The target is a DUF2190 domain-containing protein from Eubacteriales.

Target sequence: MSKISFDGIGEVVATFTCGADVKAGQVVKASGNGAVDKCGDGERFCGVALTAEDGYAAVQVAGLVKVAAAEGVAVGWNKLLADGTGGVKKDSASPATGGDYLVISVDSDGAVVRL

Starting nanobody, numbered sequentially along the chain: QVQLVESGGGLVQAGGSLRLSCAASGFTFRIIRMGWYRQAPGKQRELVAAIFIDGVTKYADFVKGRFTISRGNAKNTVYLQMNSLSVEDTAVYYCATIAVERIVPKKYTYWGQGTQVTVSS

The predicted pose of the binder on its target:
């Protein structure tokens, strides 16, 4: 009996120009028409760079992706911000400015987030 | 087994054209980008052209509109149409593929064996 898998369901990947500081595996922000840059601490993010070479990044903007996550990110709905290191952290501010994301699993290596 | 098989290289006179092909097989991860690199004797390998999963293309500045990268119907084949060739284009041309795992986005880069392009004056 096959088990249910989320692999490949609802993924959207688009190509953006990117700054030299963008690295694969990191959350990124929109920085202009067709462009992304590295997120600073406390910034909203638009997706995760899958590649970042030759001034271009392939960015996943929808679907499930694992990212590094700070303590406090838990399974369920979270308001998330970039943590400045390429990962995410829970937005605990009042009022919160982070985007709403469903986190479906958390372990020592990070969190699987629905983008 | 991941395989990248280049073809279409050879000897051509300056001003002539060649069409390189690269067929990719054996991939179990998403192919995010395919491209062509070249290496002339005594030089570092350099990007010539790339095509991304969404169809976006990138060309090195030295291409100057002379080359076109495209993808076959099966999406596992890429072509490089090279027009207006000059002696400076003489190099070994390598197909390269970047693939990424789903969910945990680990990146893998694969290289073909290369195909020789020689442009005579």

All structures and binding outcomes here are computed predictions, not lab measurements.

## Candidate 1: R102N

The binder's R102, in CDR3, lies against target D7, G8 and E11 and forms a salt bridge with E11. Is the binder predicted to attach better after R102N?

Result: No, it is predicted to attach less well. Asparagine only grazes target D7 and E11, though binder I103 picks up target F6. A short, neutral side chain probably serves this acidic loop poorly. The starting design remains the current lead.

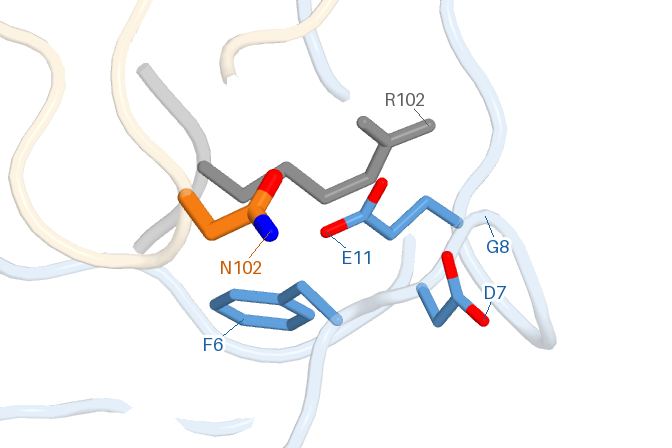
R102N beside target F6, D7, G8 and E11, with the old side chain gray, the new one orange and target residues blue. Throughout, dashed lines are the polar contacts of just the one model drawn; only those that persist from model to model count as bonds in the text.

## Candidate 2: K58R

In CDR2, binder K58 touches target D54 and Y56 and hydrogen-bonds to the backbone of that D54. Does K58R make the modelled binder stickier?

Result: No, it is predicted to be about equally sticky. Arginine repeats lysine's contacts and apparently adds little, so the swap is not kept.

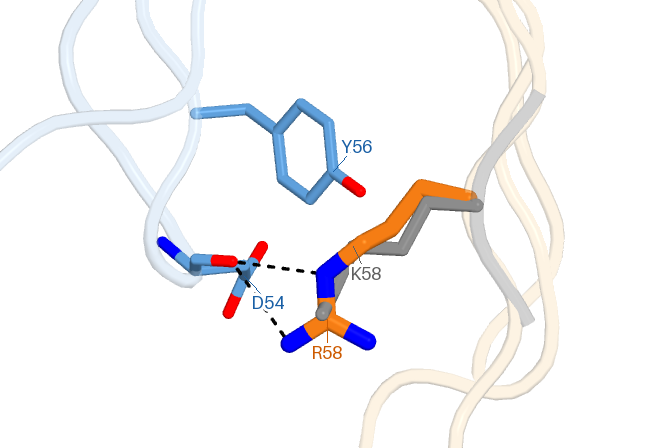
K58R with target D54 and Y56.

## Candidate 3: V56L

Binder V56, also in CDR2, rests on target T15. Does V56L compromise predicted binding?

Result: Yes, predicted binding is compromised. Leucine reaches target Y56 as well as T15, but binder I32 loses touch with target T51. The extra bulk may nudge the binder out of position, and valine stays.

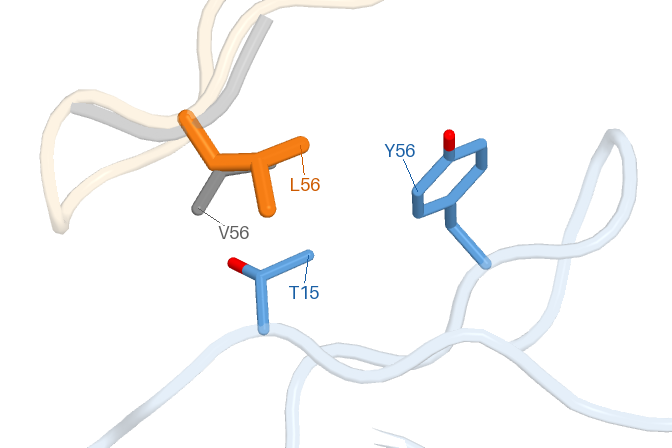
V56L with target T15 and Y56.

## Candidate 4: R30Y

In CDR1, binder R30 leans on target E11 and forms a salt bridge with it. Will R30Y let the modelled binder engage more strongly?

Result: No, it is expected to engage far less strongly. The binder can no longer be placed reliably, so there are no new contacts to interpret. Losing the charge pair with target E11 is a plausible cause, and R30 stays.

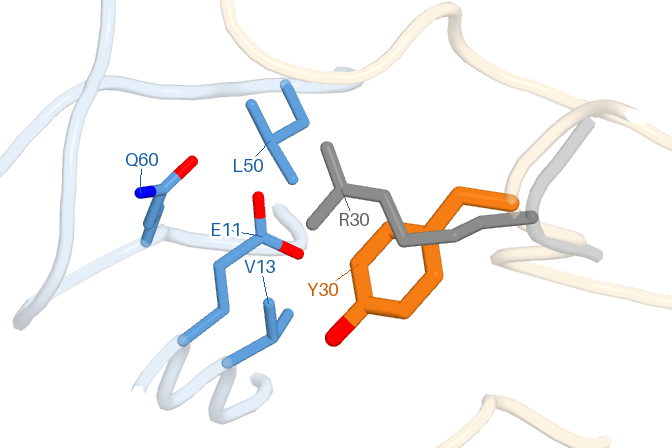
R30Y with target E11, V13, L50 and Q60.

## Candidate 5: P105Q

The binder's P105, in CDR3, sits against V65 on a target strand. After P105Q, is the binder expected to attach better?

Result: No, it attaches less well in the prediction. Glutamine hydrogen-bonds to the backbone of target K66, and binder R102 gains a salt bridge to target D7, but binder V104 comes away from K66. The polar gains seem not to repay the lost nonpolar packing, and the swap is dropped.

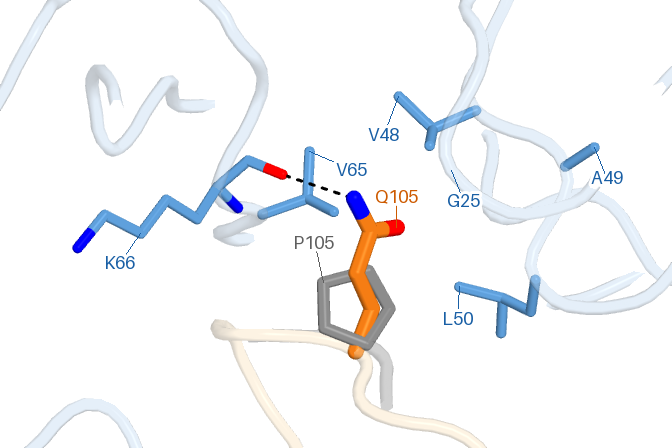
P105Q near target L50, V65 and K66.

## Candidate 6: K107R

Binder K107, in CDR3, forms a salt bridge with target E53. Is K107R predicted to make the binder stickier?

Result: Yes, the modelled binder is stickier. Arginine pairs with the same glutamate, so the contacts alone do not explain the gain. Its broad, charged tip may meet the carboxylate at a better angle. K107R joins the current lead.

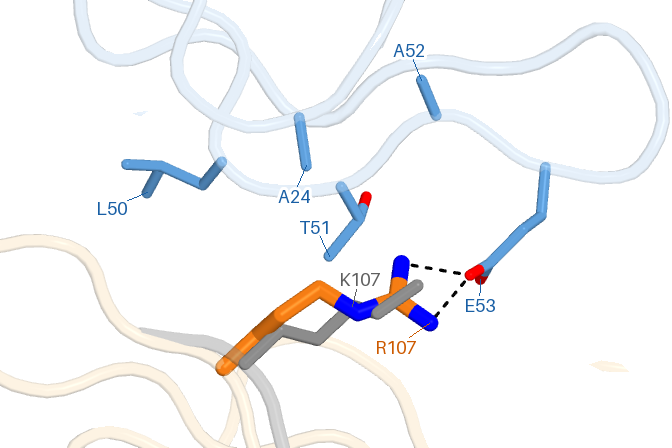
K107R near target L50, T51, A52 and E53.

## Candidate 7: F52V

The ring of binder F52, in CDR2, lies against target T15 and Y56. Does F52V compromise computed binding?

Result: Yes, computed binding suffers badly. Valine only brushes target T15 and A58. Elsewhere, binder I98 meets target E53, while binder R30 loses its packing against target E11. Valine probably leaves much of the ring's space empty, and the swap is discarded.

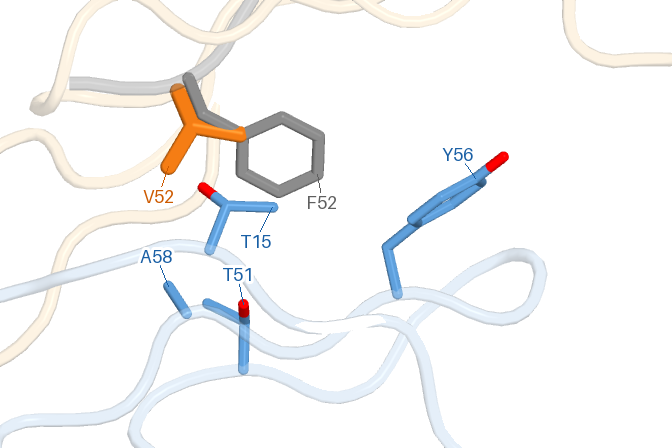
F52V with target T15, T51, Y56 and A58.

## Candidate 8: R102K

Binder R102 spans target D7, G8 and E11, pairing its charge with E11. Will R102K bring stronger predicted engagement?

Result: No, predicted engagement is weaker. Lysine touches target D7 and forms a salt bridge there, but gives up G8 and E11. Positive charge alone seems insufficient without arginine's reach and breadth. The current lead keeps R102.

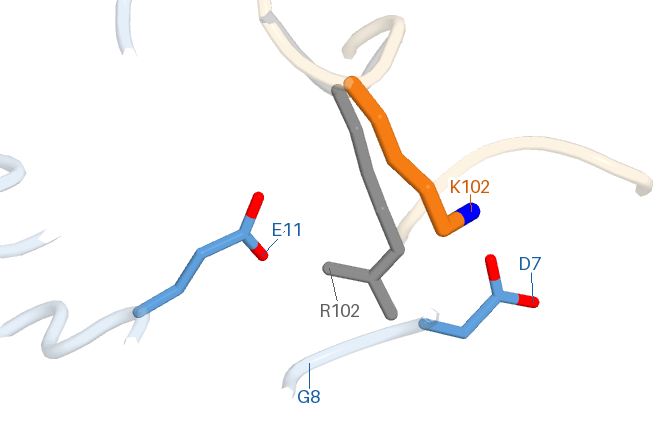
R102K with target D7, G8 and E11.

## Candidate 9: D54E

The binder's own D54, in CDR2, nestles against target A14 and T15, hydrogen-bonding to the backbone and side chain of T15. Does the modelled binder attach better after D54E?

Result: No, it is predicted to attach far less well. Glutamate makes the same contacts, while binder I32 loses target T51, which hardly explains so large a drop. Fitting a longer side chain into the same bonds may displace the binder. Aspartate stays.

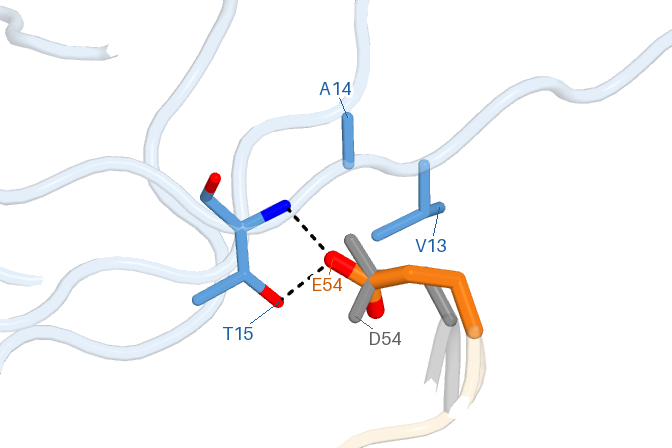
Binder swap D54E with target V13, A14 and T15.

## Candidate 10: T109D

Binder T109, in CDR3, has no lasting contact with the target. Does T109D make the binder stickier in the prediction?

Result: Yes, it is predicted to be stickier, although D109 makes no consistent contact either. Binder R33 gains a salt bridge to target E53, and binder K58 loses its hydrogen bond to the backbone of target D54. The effect is presumably indirect, perhaps through loop shape or charge balance. The current lead now carries K107R and T109D.

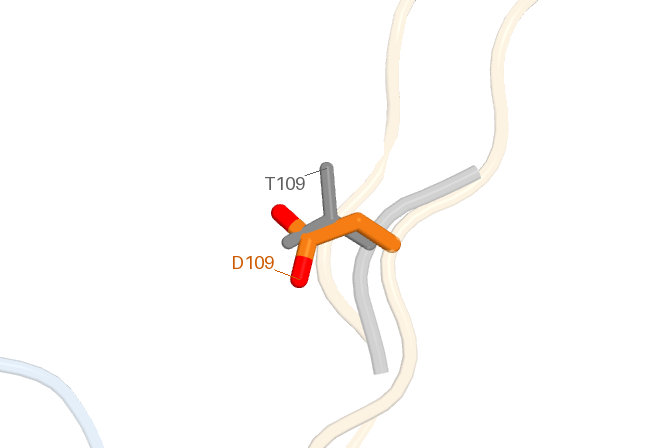
T109D, with no target residue close enough to be drawn.

## Candidate 11: K58I

In the current lead, binder K58 simply rests against target Y56. Is K58I expected to compromise binding?

Result: No, it strengthens predicted binding. Isoleucine keeps the contact with target Y56, while binder I32 regains target L50 and binder F52 adds target A58. With lysine's hydrogen bond already gone, a nonpolar side chain may be a better neighbour for the tyrosine ring. K58I is carried forward with K107R and T109D.

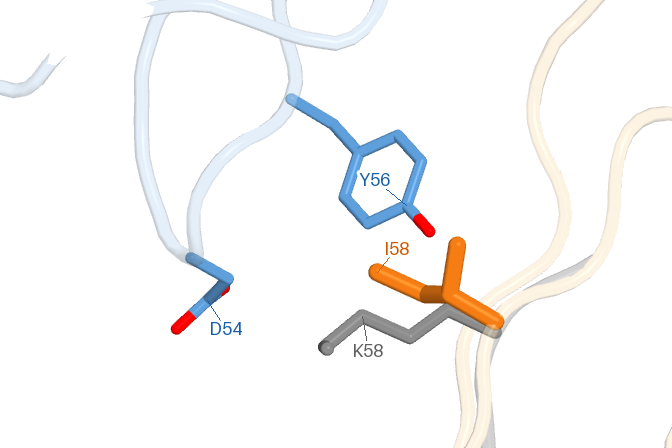
K58I with target D54 and Y56.

## Candidate 12: F52T

Binder F52 now covers target T15, Y56 and A58. Will F52T let the modelled binder engage more strongly?

Result: No, it is computed to engage less strongly. Threonine touches target T15 and hydrogen-bonds to it, but misses Y56 and A58. As with valine, a small side chain seems unable to replace the ring's broad surface, and F52 stays.

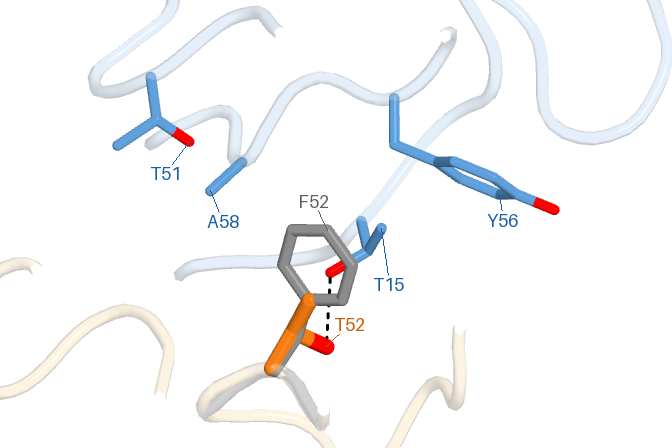
F52T with target T15, T51, Y56 and A58.

## Candidate 13: P105I

Binder P105 still sits against target V65. Is the binder predicted to attach better after P105I?

Result: No, predicted attachment is about as before. Isoleucine touches target L50 and V65, but binder I32 loses target L50 and binder I98 loses target T51. The gains and losses may cancel, and the current lead is unchanged.

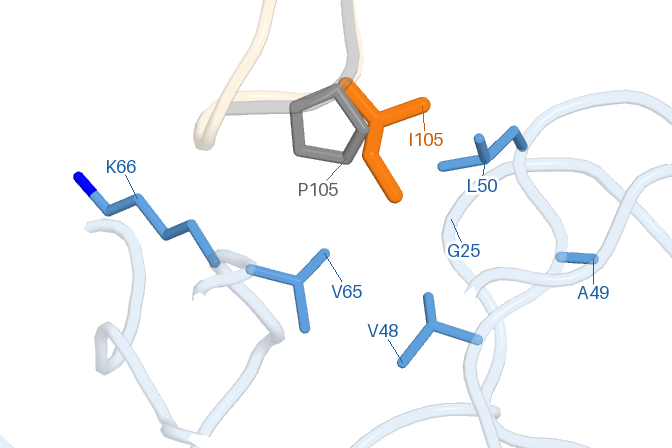
P105I near target V48, A49, L50 and V65.

## Candidate 14: P105V

The same binder proline, in contact with target V65, becomes valine. Does P105V make the modelled binder stickier?

Result: No, it is expected to be about equally sticky. Valine settles against target G25 and L50 instead of V65, and binder R33 gains contact with target E53. This patch appears to accept several nonpolar shapes more readily than polar glutamine. The current lead keeps proline.

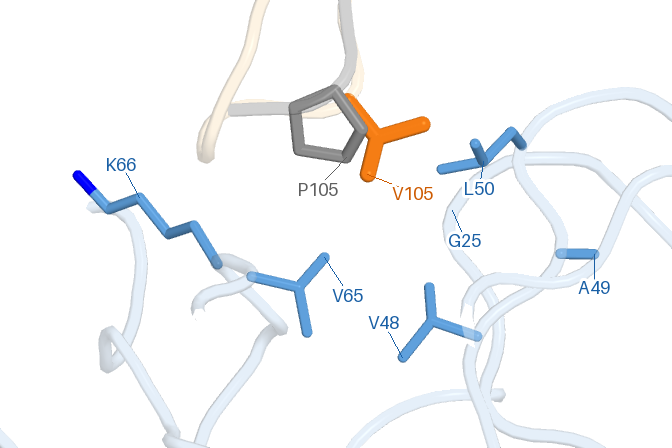
P105V near target G25, L50 and V65.

## Candidate 15: D54Y

Binder D54 lies against target A14 and T15 and hydrogen-bonds to T15. Does D54Y compromise predicted binding?

Result: Yes, predicted binding is severely compromised. Tyrosine rests on target V13 instead, and the hydrogen bonds to T15 disappear. Together with the glutamate result, this suggests little room for anything larger than aspartate. The swap is dropped.

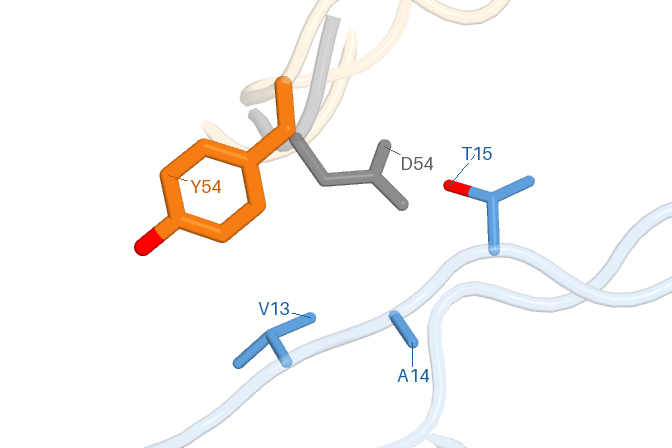
Binder swap D54Y with target V13, A14 and T15.

## Candidate 16: R33S

In CDR1, binder R33 forms a salt bridge with the target's D54, a loop residue. Will R33S bring stronger computed engagement?

Result: No, computed engagement is far weaker. The binder's position becomes too uncertain to read contacts from. Serine has neither arginine's charge nor its length, so the lost salt bridge is a likely cause. R33 stays.

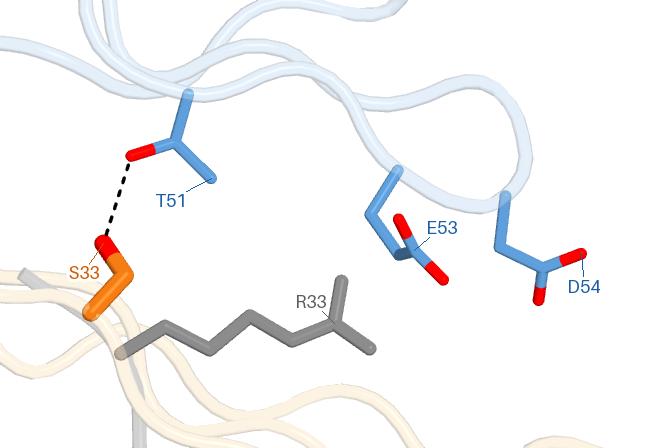
R33S with target T51, E53 and D54.

## Candidate 17: D54S

Binder D54, which touches target A14 and hydrogen-bonds to T15, becomes serine. Is the binder expected to attach better after D54S?

Result: No, it is predicted to attach less well. Serine still hydrogen-bonds to the side chain of target T15, but loses the backbone bond and the close fit against A14 and T15. It seems to do only part of aspartate's job and is not kept.

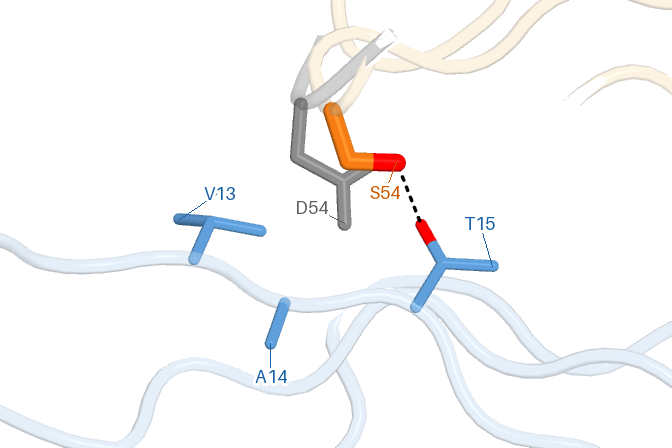
Binder swap D54S with target V13, A14 and T15.

## Candidate 18: R102G

In the current lead, binder R102 lies along target D7, G8 and E11, with salt bridges to D7 and E11. Is R102G predicted to make the binder stickier?

Result: No, the modelled binder is less sticky. Glycine offers only a hydrogen bond from its backbone to target D7. Binder R30 also loses a hydrogen bond to target Q60, and binder V100 and V104 part from target L50 and K66, respectively. Removing arginine probably costs charge pairing and loosens CDR3, and the swap is dropped.

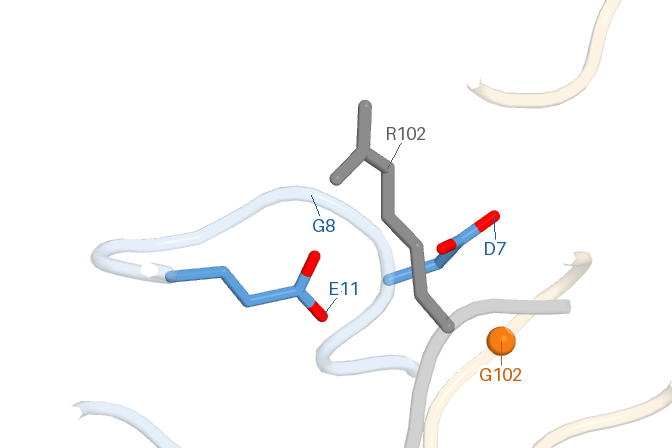
R102G with target D7, G8 and E11.

## What this target wants

The best design overall is candidate 11, which combines K58I, K107R and T109D and is predicted to bind far better than the starting nanobody.

Final sequence: QVQLVESGGGLVQAGGSLRLSCAASGFTFRIIRMGWYRQAPGKQRELVAAIFIDGVTIYADFVKGRFTISRGNAKNTVYLQMNSLSVEDTAVYYCATIAVERIVPKRYDYWGQGTQVTVSS

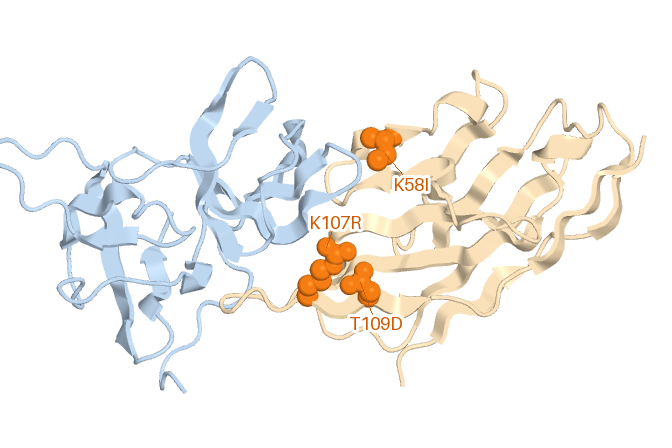
The final complex, with the target pale blue, the binder pale orange and side chains that differ from the start as orange spheres.

The predictions favor arginines facing the target's acidic residues: binder R30 at target E11, binder R33 at target D54, binder R102 at target D7 and E11, and binder R107 at target E53. Every neutral replacement tried at binder positions 30, 33 and 102 weakens predicted binding, and even lysine trails arginine at 102 and 107.

In CDR2, they favor a close fit around target T15 and Y56. That means phenylalanine over smaller residues at binder position 52, aspartate at 54, valine over leucine at 56, and nonpolar isoleucine at 58. Enlarging binder D54 is especially costly in the models, even when its charge is preserved.

In CDR3, binder position 105 accepts proline, isoleucine or valine, while glutamine is disfavored. Aspartate at 109 improves predicted binding, apparently indirectly. Binder I103 lies against target L64 and V112 and pairs backbones with target K66, but no swap tests its importance. Overall, the predictions favor keeping the salt bridges and nonpolar packing intact, and they disfavor trading that packing for a new hydrogen bond.